A tyrosine on a helix of the target lies beside the binder's first helix, in a site that also includes a patch of β-sheet and several arginines and lysines. The target is the ribonuclease P protein component of a Planctomycetaceae bacterium, and the binder is a 69-residue helical minibinder. All structures and binding effects here are computed rather than measured.

Target sequence: MTQRFLFRPHQRLRTAADYQLVYDAGFRAGDQTLLVFVRPNGLDWSRLGTSVSRKHGNSVVRHRLKRWIREAFRLQQFDLPVGYDLIVIPRQGNIASQEEVHRALPFVVKRAIKRIPASDQSASSNND

Starting binder: QDPDYAMILMFSFFSRLQGKSIAEKIEYVRERIAYYEKNGDVGSEEVIDILSALELLLEILEEEQAEQQ

Computed backbone of the complex, before any changes:
């Protein structure tokens, strides 16, 4: 009842400057489905940006890929690490289904986060 | 894993628009998209990357403008 799978405006990566900060940090990972860049953001929630180019297809295909990525984030937000800005880029080639994106997102995000040196992550402990 | 070149181009366009209002940036980006769609070889890798960069930048600017209302 209290857990809602919302995708609010504050959960979006907002400005070109924010995209550049995530990109310039250089912490990334990929698989056959997604490429993900990550950066600690100092907030109590994560923010999502997408980059879907004309190389992925026509406008119908591109809108569908963006929706699949947003839904994967929205539906898994309580299982994903919090406090990160994410840029998610679909790999070139056929991504055949929404399930493919949904399944890939948490693994690639967690792998990218492991690339962040301990000194760049918050000094606060993540031990539970 | 190489970065998405469209994003690199997007940052270059963003840098060149420093000092303009959000509305002026949106107008510029829309004009450049129209120019390349009319006059560019839209099948070429270079034009595809340019259009992708401009479209990403436009999406970001339009969302930024809406949030500043």
């Amino acid at each position: 009842m209290t857990q809602r799978f919302l995708f609010r405006p504050h959960q979006r990566l907002r400005t070109a400057a924010d995209y550049q900060l995530v990109y310039d940090a250089g912490f990334r990972a990929g698989d056959q489905t997604l490429l993900v860049f990550v950066r600690p953001n100092g907030l109590d929630w994560s923010r999502l940006g997408t980059s879907v180019s004309r190389k992925h297809g026509n406008s119908v295909v591109r809108h569908r890929l963006k929706r699949w990525i947003r839904e994967a984030f929205r539906l898994q937000q309580f299982d994903l690490p919090v406090g990160y800005d994410l840029i998610v880029i679909p790999r070139q080639g056929n991504i055949a289904s929404q399930e493919e994106v949904h399944r890939a997102l948490p693994f690639v995000v967690k792998r990218a986060i492991k690339r962040i040196p301990a000194s760049d992550q918050s000094a606060s402990s993540n031990n539970d | 894993q190489d970065p998405d070149y469209a994003m690199i181009l997007m940052f270059s366009f963003f840098s060149r628009l420093q000092g303009k209002s959000i509305a002026e940036k949106i107008e510029y980006v829309r004009e450049r998209i129209a120019y390349y769609e009319k006059n560019g070889d839209v099948g070429s890798e270079e034009v595809i990357d340019i259009l992708s960069a401009l479209e990403l930048l436009l999406e970001i600017l339009e969302e930024e403008q809406a949030e500043q209302q």

Each variant changes the baseline, meaning the best binder so far.

Is it correct to say that the E59W variant is predicted to outperform the baseline? Incorrect; it underperforms. In the binder's third helix, E59 forms salt bridges with target K66 and R70. Tryptophan gives these up and only grazes target Y19 and T50, apparently a poor exchange.

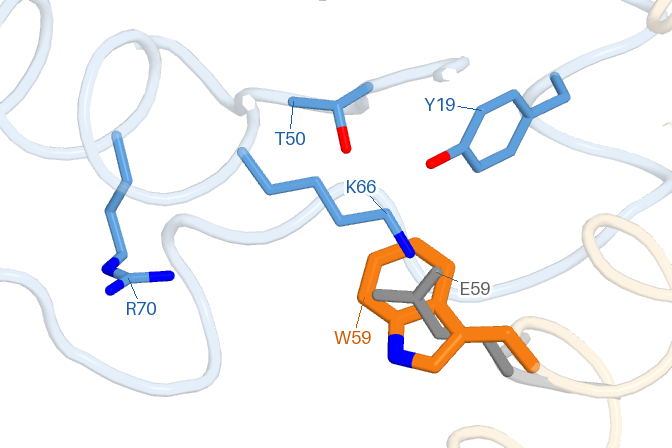
E59W with target Y19, T50, K66 and R70; in close-ups the old side chain is gray, the new one orange and target residues blue. Each close-up shows one of several predicted models, with close polar atoms joined by dashes; the text goes by what most predictions agree on, which may be fewer bonds.

Is predicted binding impaired by D4M/I8F/L51D? Yes, severely. In the first helix, position 4 trades a hydrogen bond with target S51 for packing against target R28 and F37, and F8 keeps little of isoleucine's contact with target Y23. In the third helix, D51 gains a salt bridge to target R54. No single change can be blamed.

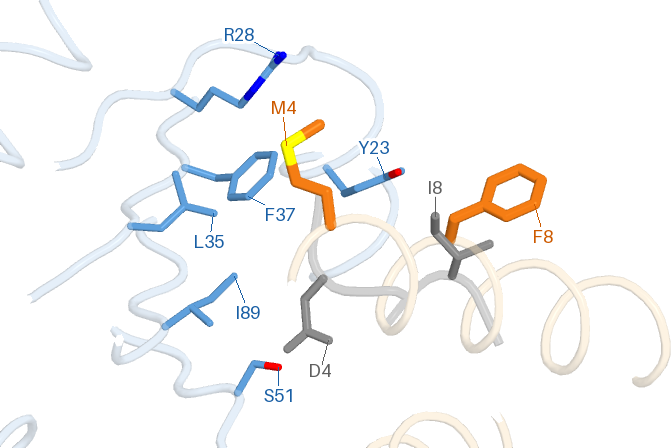
D4M and I8F with target Y23, R28, F37 and S51.

Is the binder expected to bind better with L56E? No, much worse. Binder L56, in the third helix, rests against S51 on a target strand. With glutamate, the complex cannot be modelled reliably, perhaps because burying a charge here is costly.

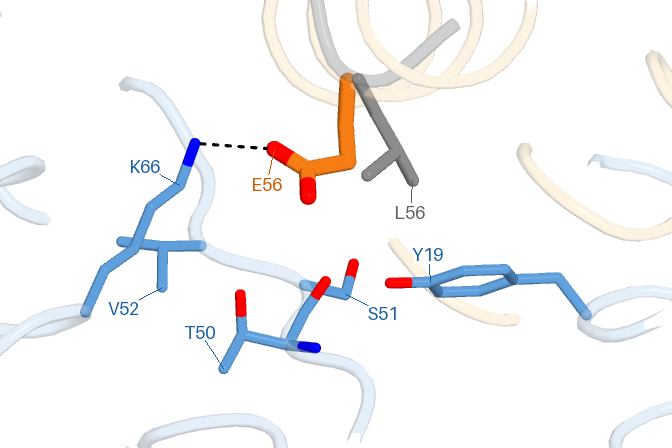
L56E, laid out with target Y19, S51 and K66.

Is it correct to say that E59R beats the baseline in predicted binding? Incorrect; it falls far short. Arginine hydrogen-bonds to the backbone of target T50, but replaces the salt bridges with a positive charge near target K66. Repulsion plausibly adds to the lost attraction.

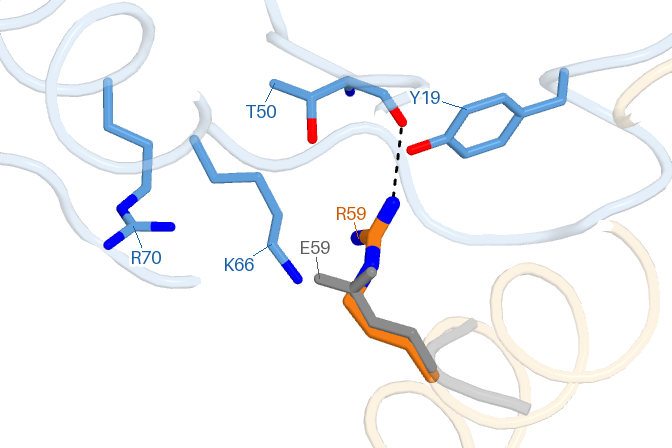
E59R with target T50, K66 and R70.

Is modelled binding impaired by M10Y? Yes, greatly. Like methionine, this first-helix tyrosine lies against target Y19, and it adds a hydrogen bond to the backbone of target A16. However, binder I8 loses target Y23 and binder E45 loses its salt bridge to target K55, suggesting that the rigid ring disturbs the wider fit.

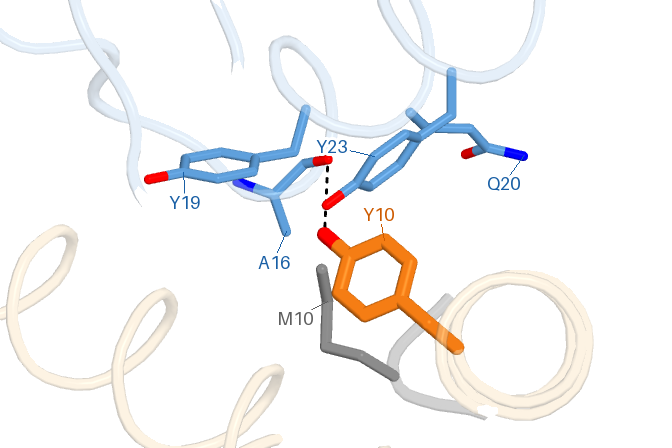
M10Y with target A16, Y19 and Y23.

Is the binder predicted to bind better with P3E? Yes, better. Proline, at the start of the first helix, touches target Y23. Glutamate instead reaches a target loop, forming a salt bridge with R91 and a hydrogen bond to the backbone of Q92, which probably anchors this end of the helix. P3E joins the baseline.

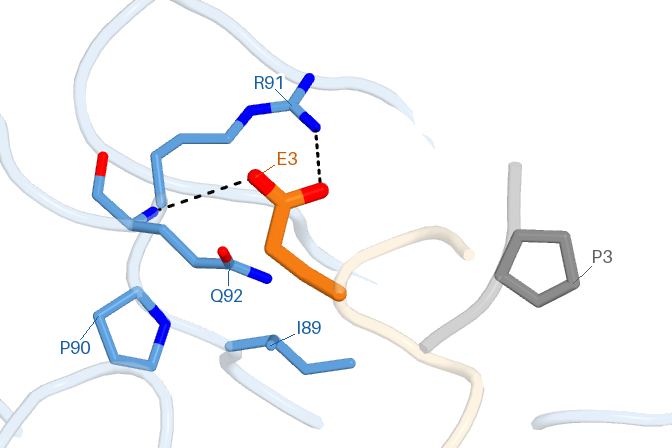
P3E with target R91 and Q92, the old binder overlaid on the new pose.

Is it correct to say that F11L/D49E/E64F is expected to outperform the baseline? Incorrect; it does far worse. Binder L11 keeps phenylalanine's contacts with target Y19, Q20 and Y23, and F64 settles against target T15. But position 49, in the third helix, loses its salt bridge to target K55, and binder E3 lets go of the target loop. These polar losses may outweigh the added packing.

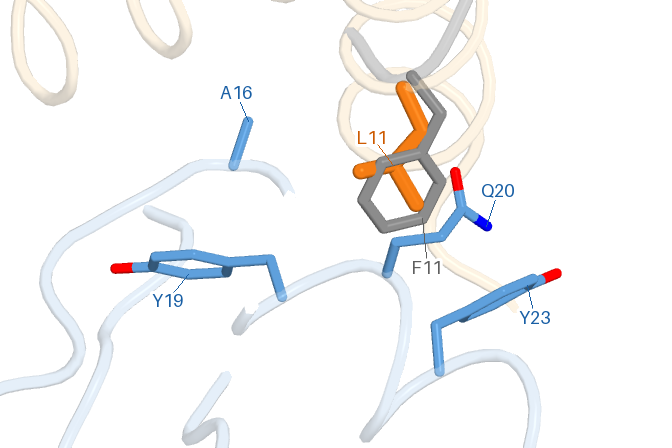
F11L with target Y19, Q20 and Y23.

Is predicted binding impaired by E59D? No, it's preserved, and the baseline keeps E59. The shorter acid still pairs with target K66, though not R70. Together with the tryptophan and arginine variants, this suggests that a negative charge near K66 is what counts.

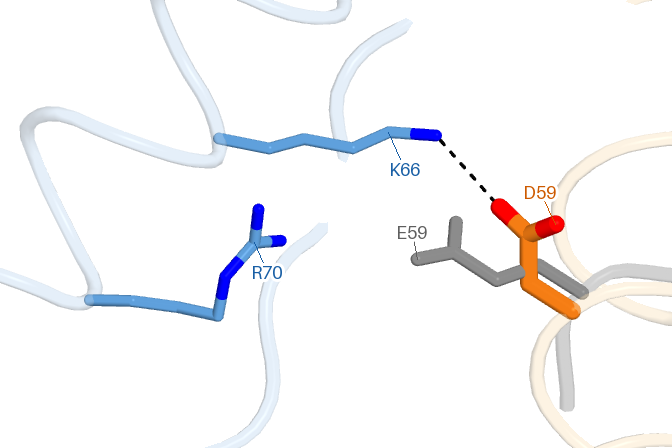
E59D with target K66 and R70.

Does the binder bind better in the model with M7Q/F11N/E67Y? No, much worse. Binder Q7 hydrogen-bonds to target R28 and the Y23 backbone but loses methionine's contact with target I87. N11 retains little of phenylalanine's packing, and Y67 touches target R14 without the former salt bridge. Polar groups seem poor substitutes on the first helix's nonpolar face, though the effects are entangled.

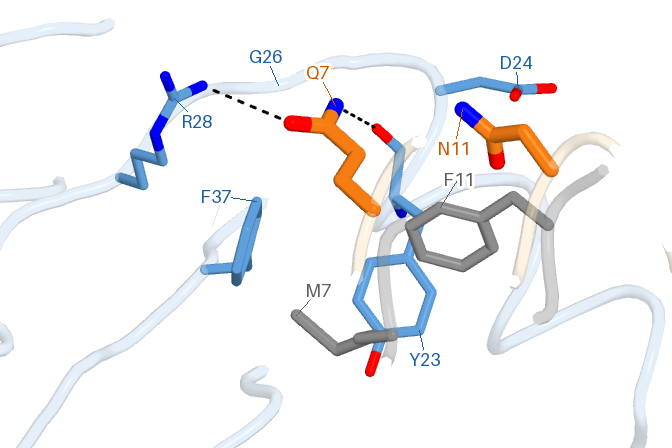
M7Q and F11N with target Y23, D24, R28 and F37, the old binder overlaid on the new pose.

Is it correct to say that F11W/F14L/E45G is predicted to surpass the baseline? Incorrect; it trails badly. Binder W11 keeps target Q20 but loses Y19 and Y23, while L14 keeps target A16 but loses A17. Glycine at 45 removes a salt bridge to target K55 and may also loosen the third helix.

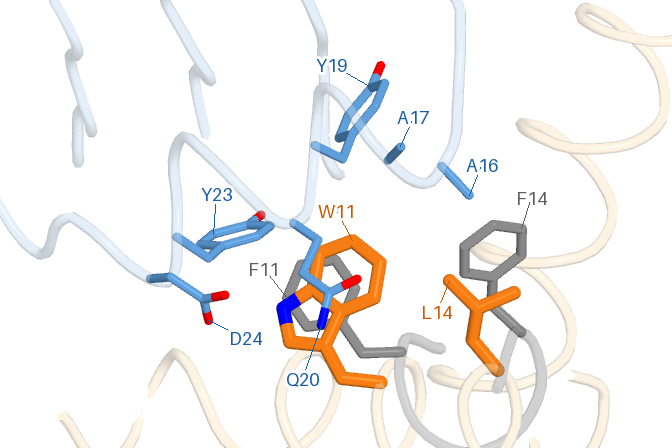
F11W and F14L with target A16, A17, Y19, Q20 and Y23.

Is computed binding impaired by I48L/E64I? Yes, heavily. In the baseline's third helix, I48 lies against target R54 and K55, while E64 only brushes target T15. The variant has no dependable modelled arrangement, so contacts cannot explain the drop.

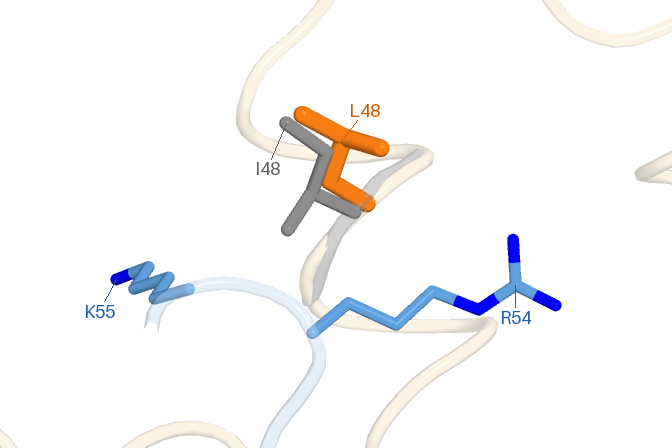
I48L with target R54 and K55, the variant overlaid on the earlier design's pose.

Is the binder expected to bind better with E3I/D49Y/L57F? No, far worse. Binder I3 leaves the target loop for R28, L35 and F37 on the sheet. Y49 swaps the salt bridge with target K55 for contacts with L35 and R91, and F57 presses against target A16 and Y19. The binder shifts position, and the new nonpolar contacts apparently fail to replace the charge pairs.

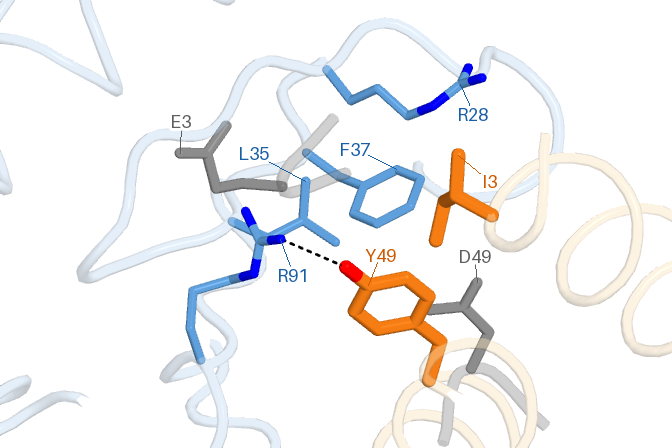
E3I and D49Y with target R28, L35, F37 and R91, the old binder overlaid on the new pose.

Is it correct to say that M7Q alone is predicted to outperform the baseline? Incorrect; it underperforms by a wide margin. Binder M7 nestles among target Y23, F37 and I87, whereas glutamine leaves the placement uncertain. This change suffices for a large loss, probably because an amide suits that hydrophobic patch poorly.

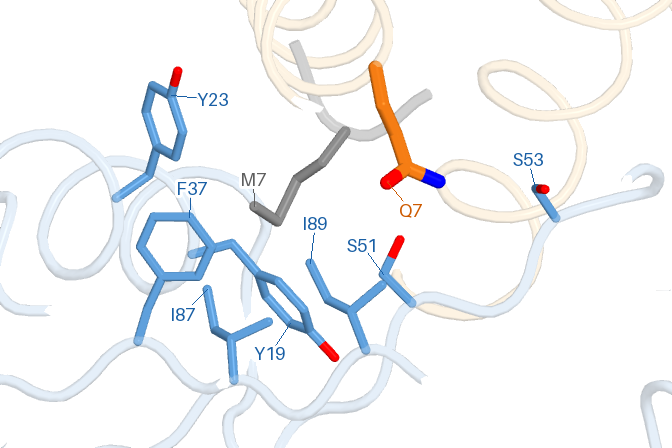
M7Q with target Y23, F37 and I87, the variant overlaid on the earlier design's pose.

Is predicted binding impaired by M7L/E45D/I48M? Not at all; it's enhanced. Binder L7 keeps target Y23 and I87 and touches S51 in place of F37. D45 contacts target K55 without the former salt bridge, and M48 still lies along target R54 and K55. A snugger fit is plausible, but no one change can take the credit. All three enter the baseline.

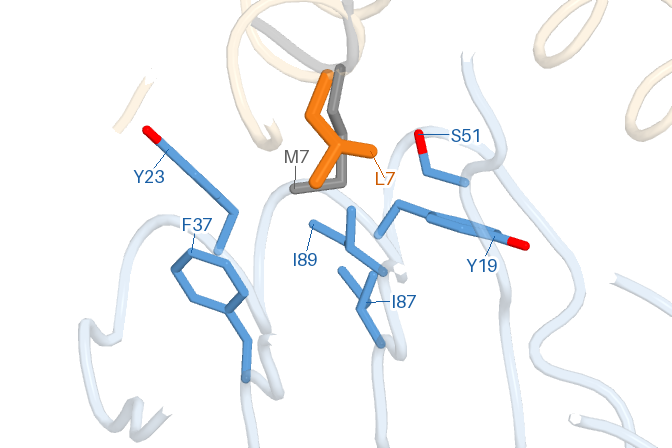
M7L with target Y23, F37, S51 and I87.

Is the binder predicted to bind better with F14I/I60Y? No, much worse. Binder F14 touches target A16 and A17, and I60 touches target T15 and Y19. Neither replacement holds a lasting contact, the binder moves, and its E3 loses target R91. Tyrosine may be too bulky at 60, but it is not tested alone.

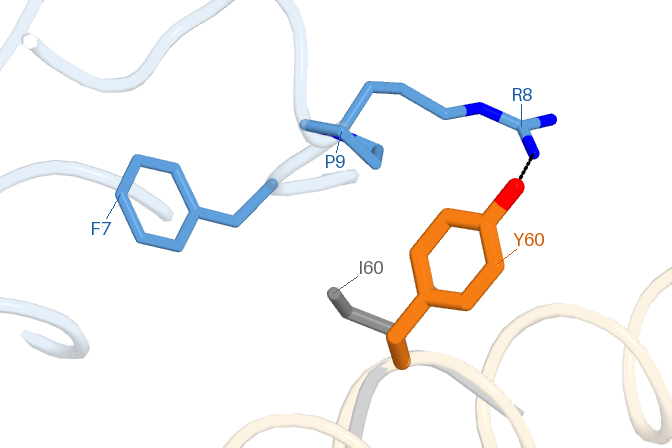
I60Y with target F7, R8 and P9, the old binder overlaid on the new pose.

Is it correct to say that E3Y/D45Y/I60Y is expected to beat the baseline? Incorrect; it does far worse. Tyrosines replace the binder residues that meet target R91, K55 and the T15/Y19 surface. No reliable complex emerges, so the cause is unclear, although losing acids beside this basic site is a likely cost.

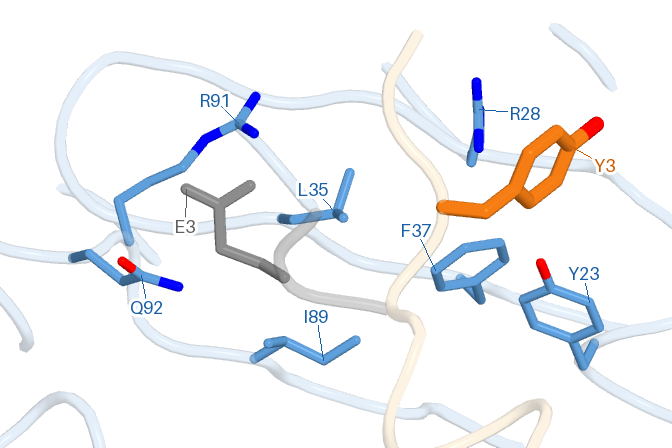
E3Y with target R28, L35, R91 and Q92, the variant overlaid on the earlier design's pose.

Is modelled binding impaired by E3P/L7M? Yes, impaired. With these starting residues restored, binder P3 touches target L35 and the R91 salt bridge is gone. M7 contacts target Y23, F37, I87 and I89, but binder D4 loses its hydrogen bond to Y23. The result fits the earlier benefit of E3, without separating the two changes.

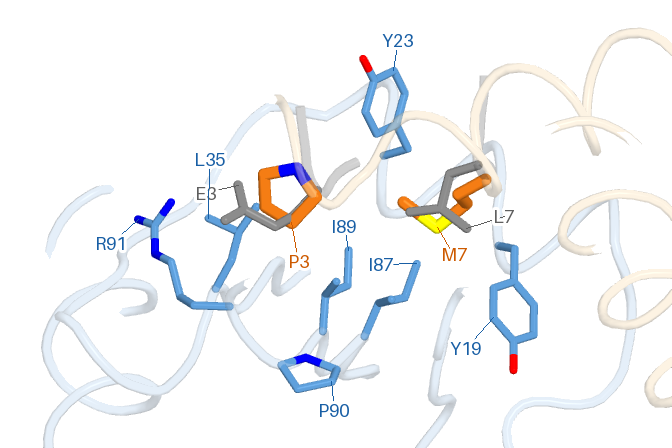
L7M and E3P with target Y23, L35, I87 and R91.

Is the binder expected to bind better with A6P/F14A? Yes, better. Position 6 only skims target S51 either way, and A14 gives up most of phenylalanine's contact with target A16 and A17. The contacts do not explain the gain, though they suggest that the ring at 14 is dispensable. Both changes are carried forward.

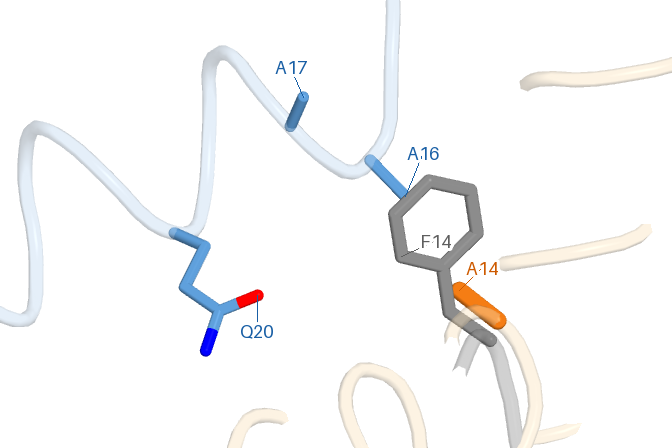
F14A with target A16, A17 and Q20.

Is it correct to say that L7V/D49Q/I60V outperforms the baseline in predicted binding? Incorrect; it underperforms. Binder V60 keeps target T15 and Y19, but V7 seems too short to fill leucine's place against target Y23 and I87. Neutral Q49 loses the salt bridge to target K55, although binder D45 gains one.

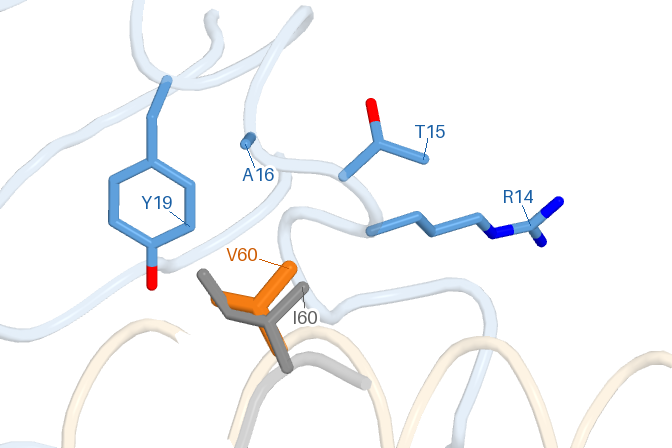
I60V with target T15, A16 and Y19.

The best design overall carries P3E/A6P/M7L/F14A/E45D/I48M. It has a confidently modelled interface and is predicted to bind far better than the starting binder.

Final binder: QDEDYPLILMFSFASRLQGKSIAEKIEYVRERIAYYEKNGDVGSDEVMDILSALELLLEILEEEQAEQQ

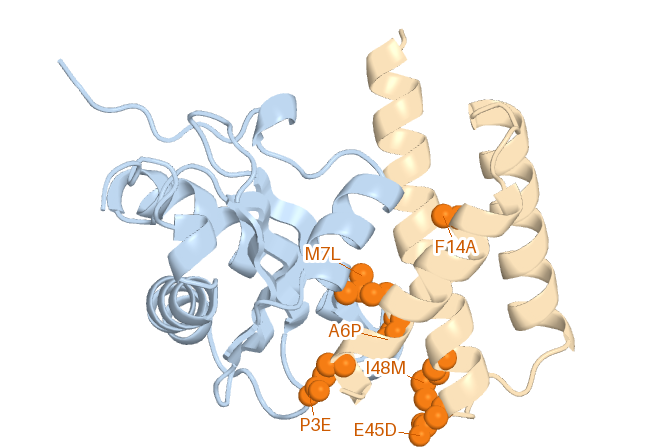
The whole final complex, with the target pale blue, the binder pale orange and side chains that differ from the start as orange spheres.

For this target, the predictions favor a nonpolar center ringed by acids. Binder L7, I8, M10, F11, L56 and I60 cover the surface around target Y19 and Y23. Position 7 suits leucine or methionine, position 10 prefers methionine to tyrosine, and position 56 prefers leucine to glutamate. F11 and I60 are sensible to keep, though they are only changed in combination, while position 14 can be small.

At the rim, the best-supported choices are glutamate at binder position 3 for target R91 and either acid at 59 for target K66. The final model also pairs binder D4 with target R28, E37 with R54, D49 with K55, E55 with R54 and R62, E63 with R12 and E67 with R14, while binder M48 lies along target R54 and K55. The predictions argue against polar or charged substitutions in the center, a positive charge beside target K66, and trading salt bridges for bulky aromatic rings.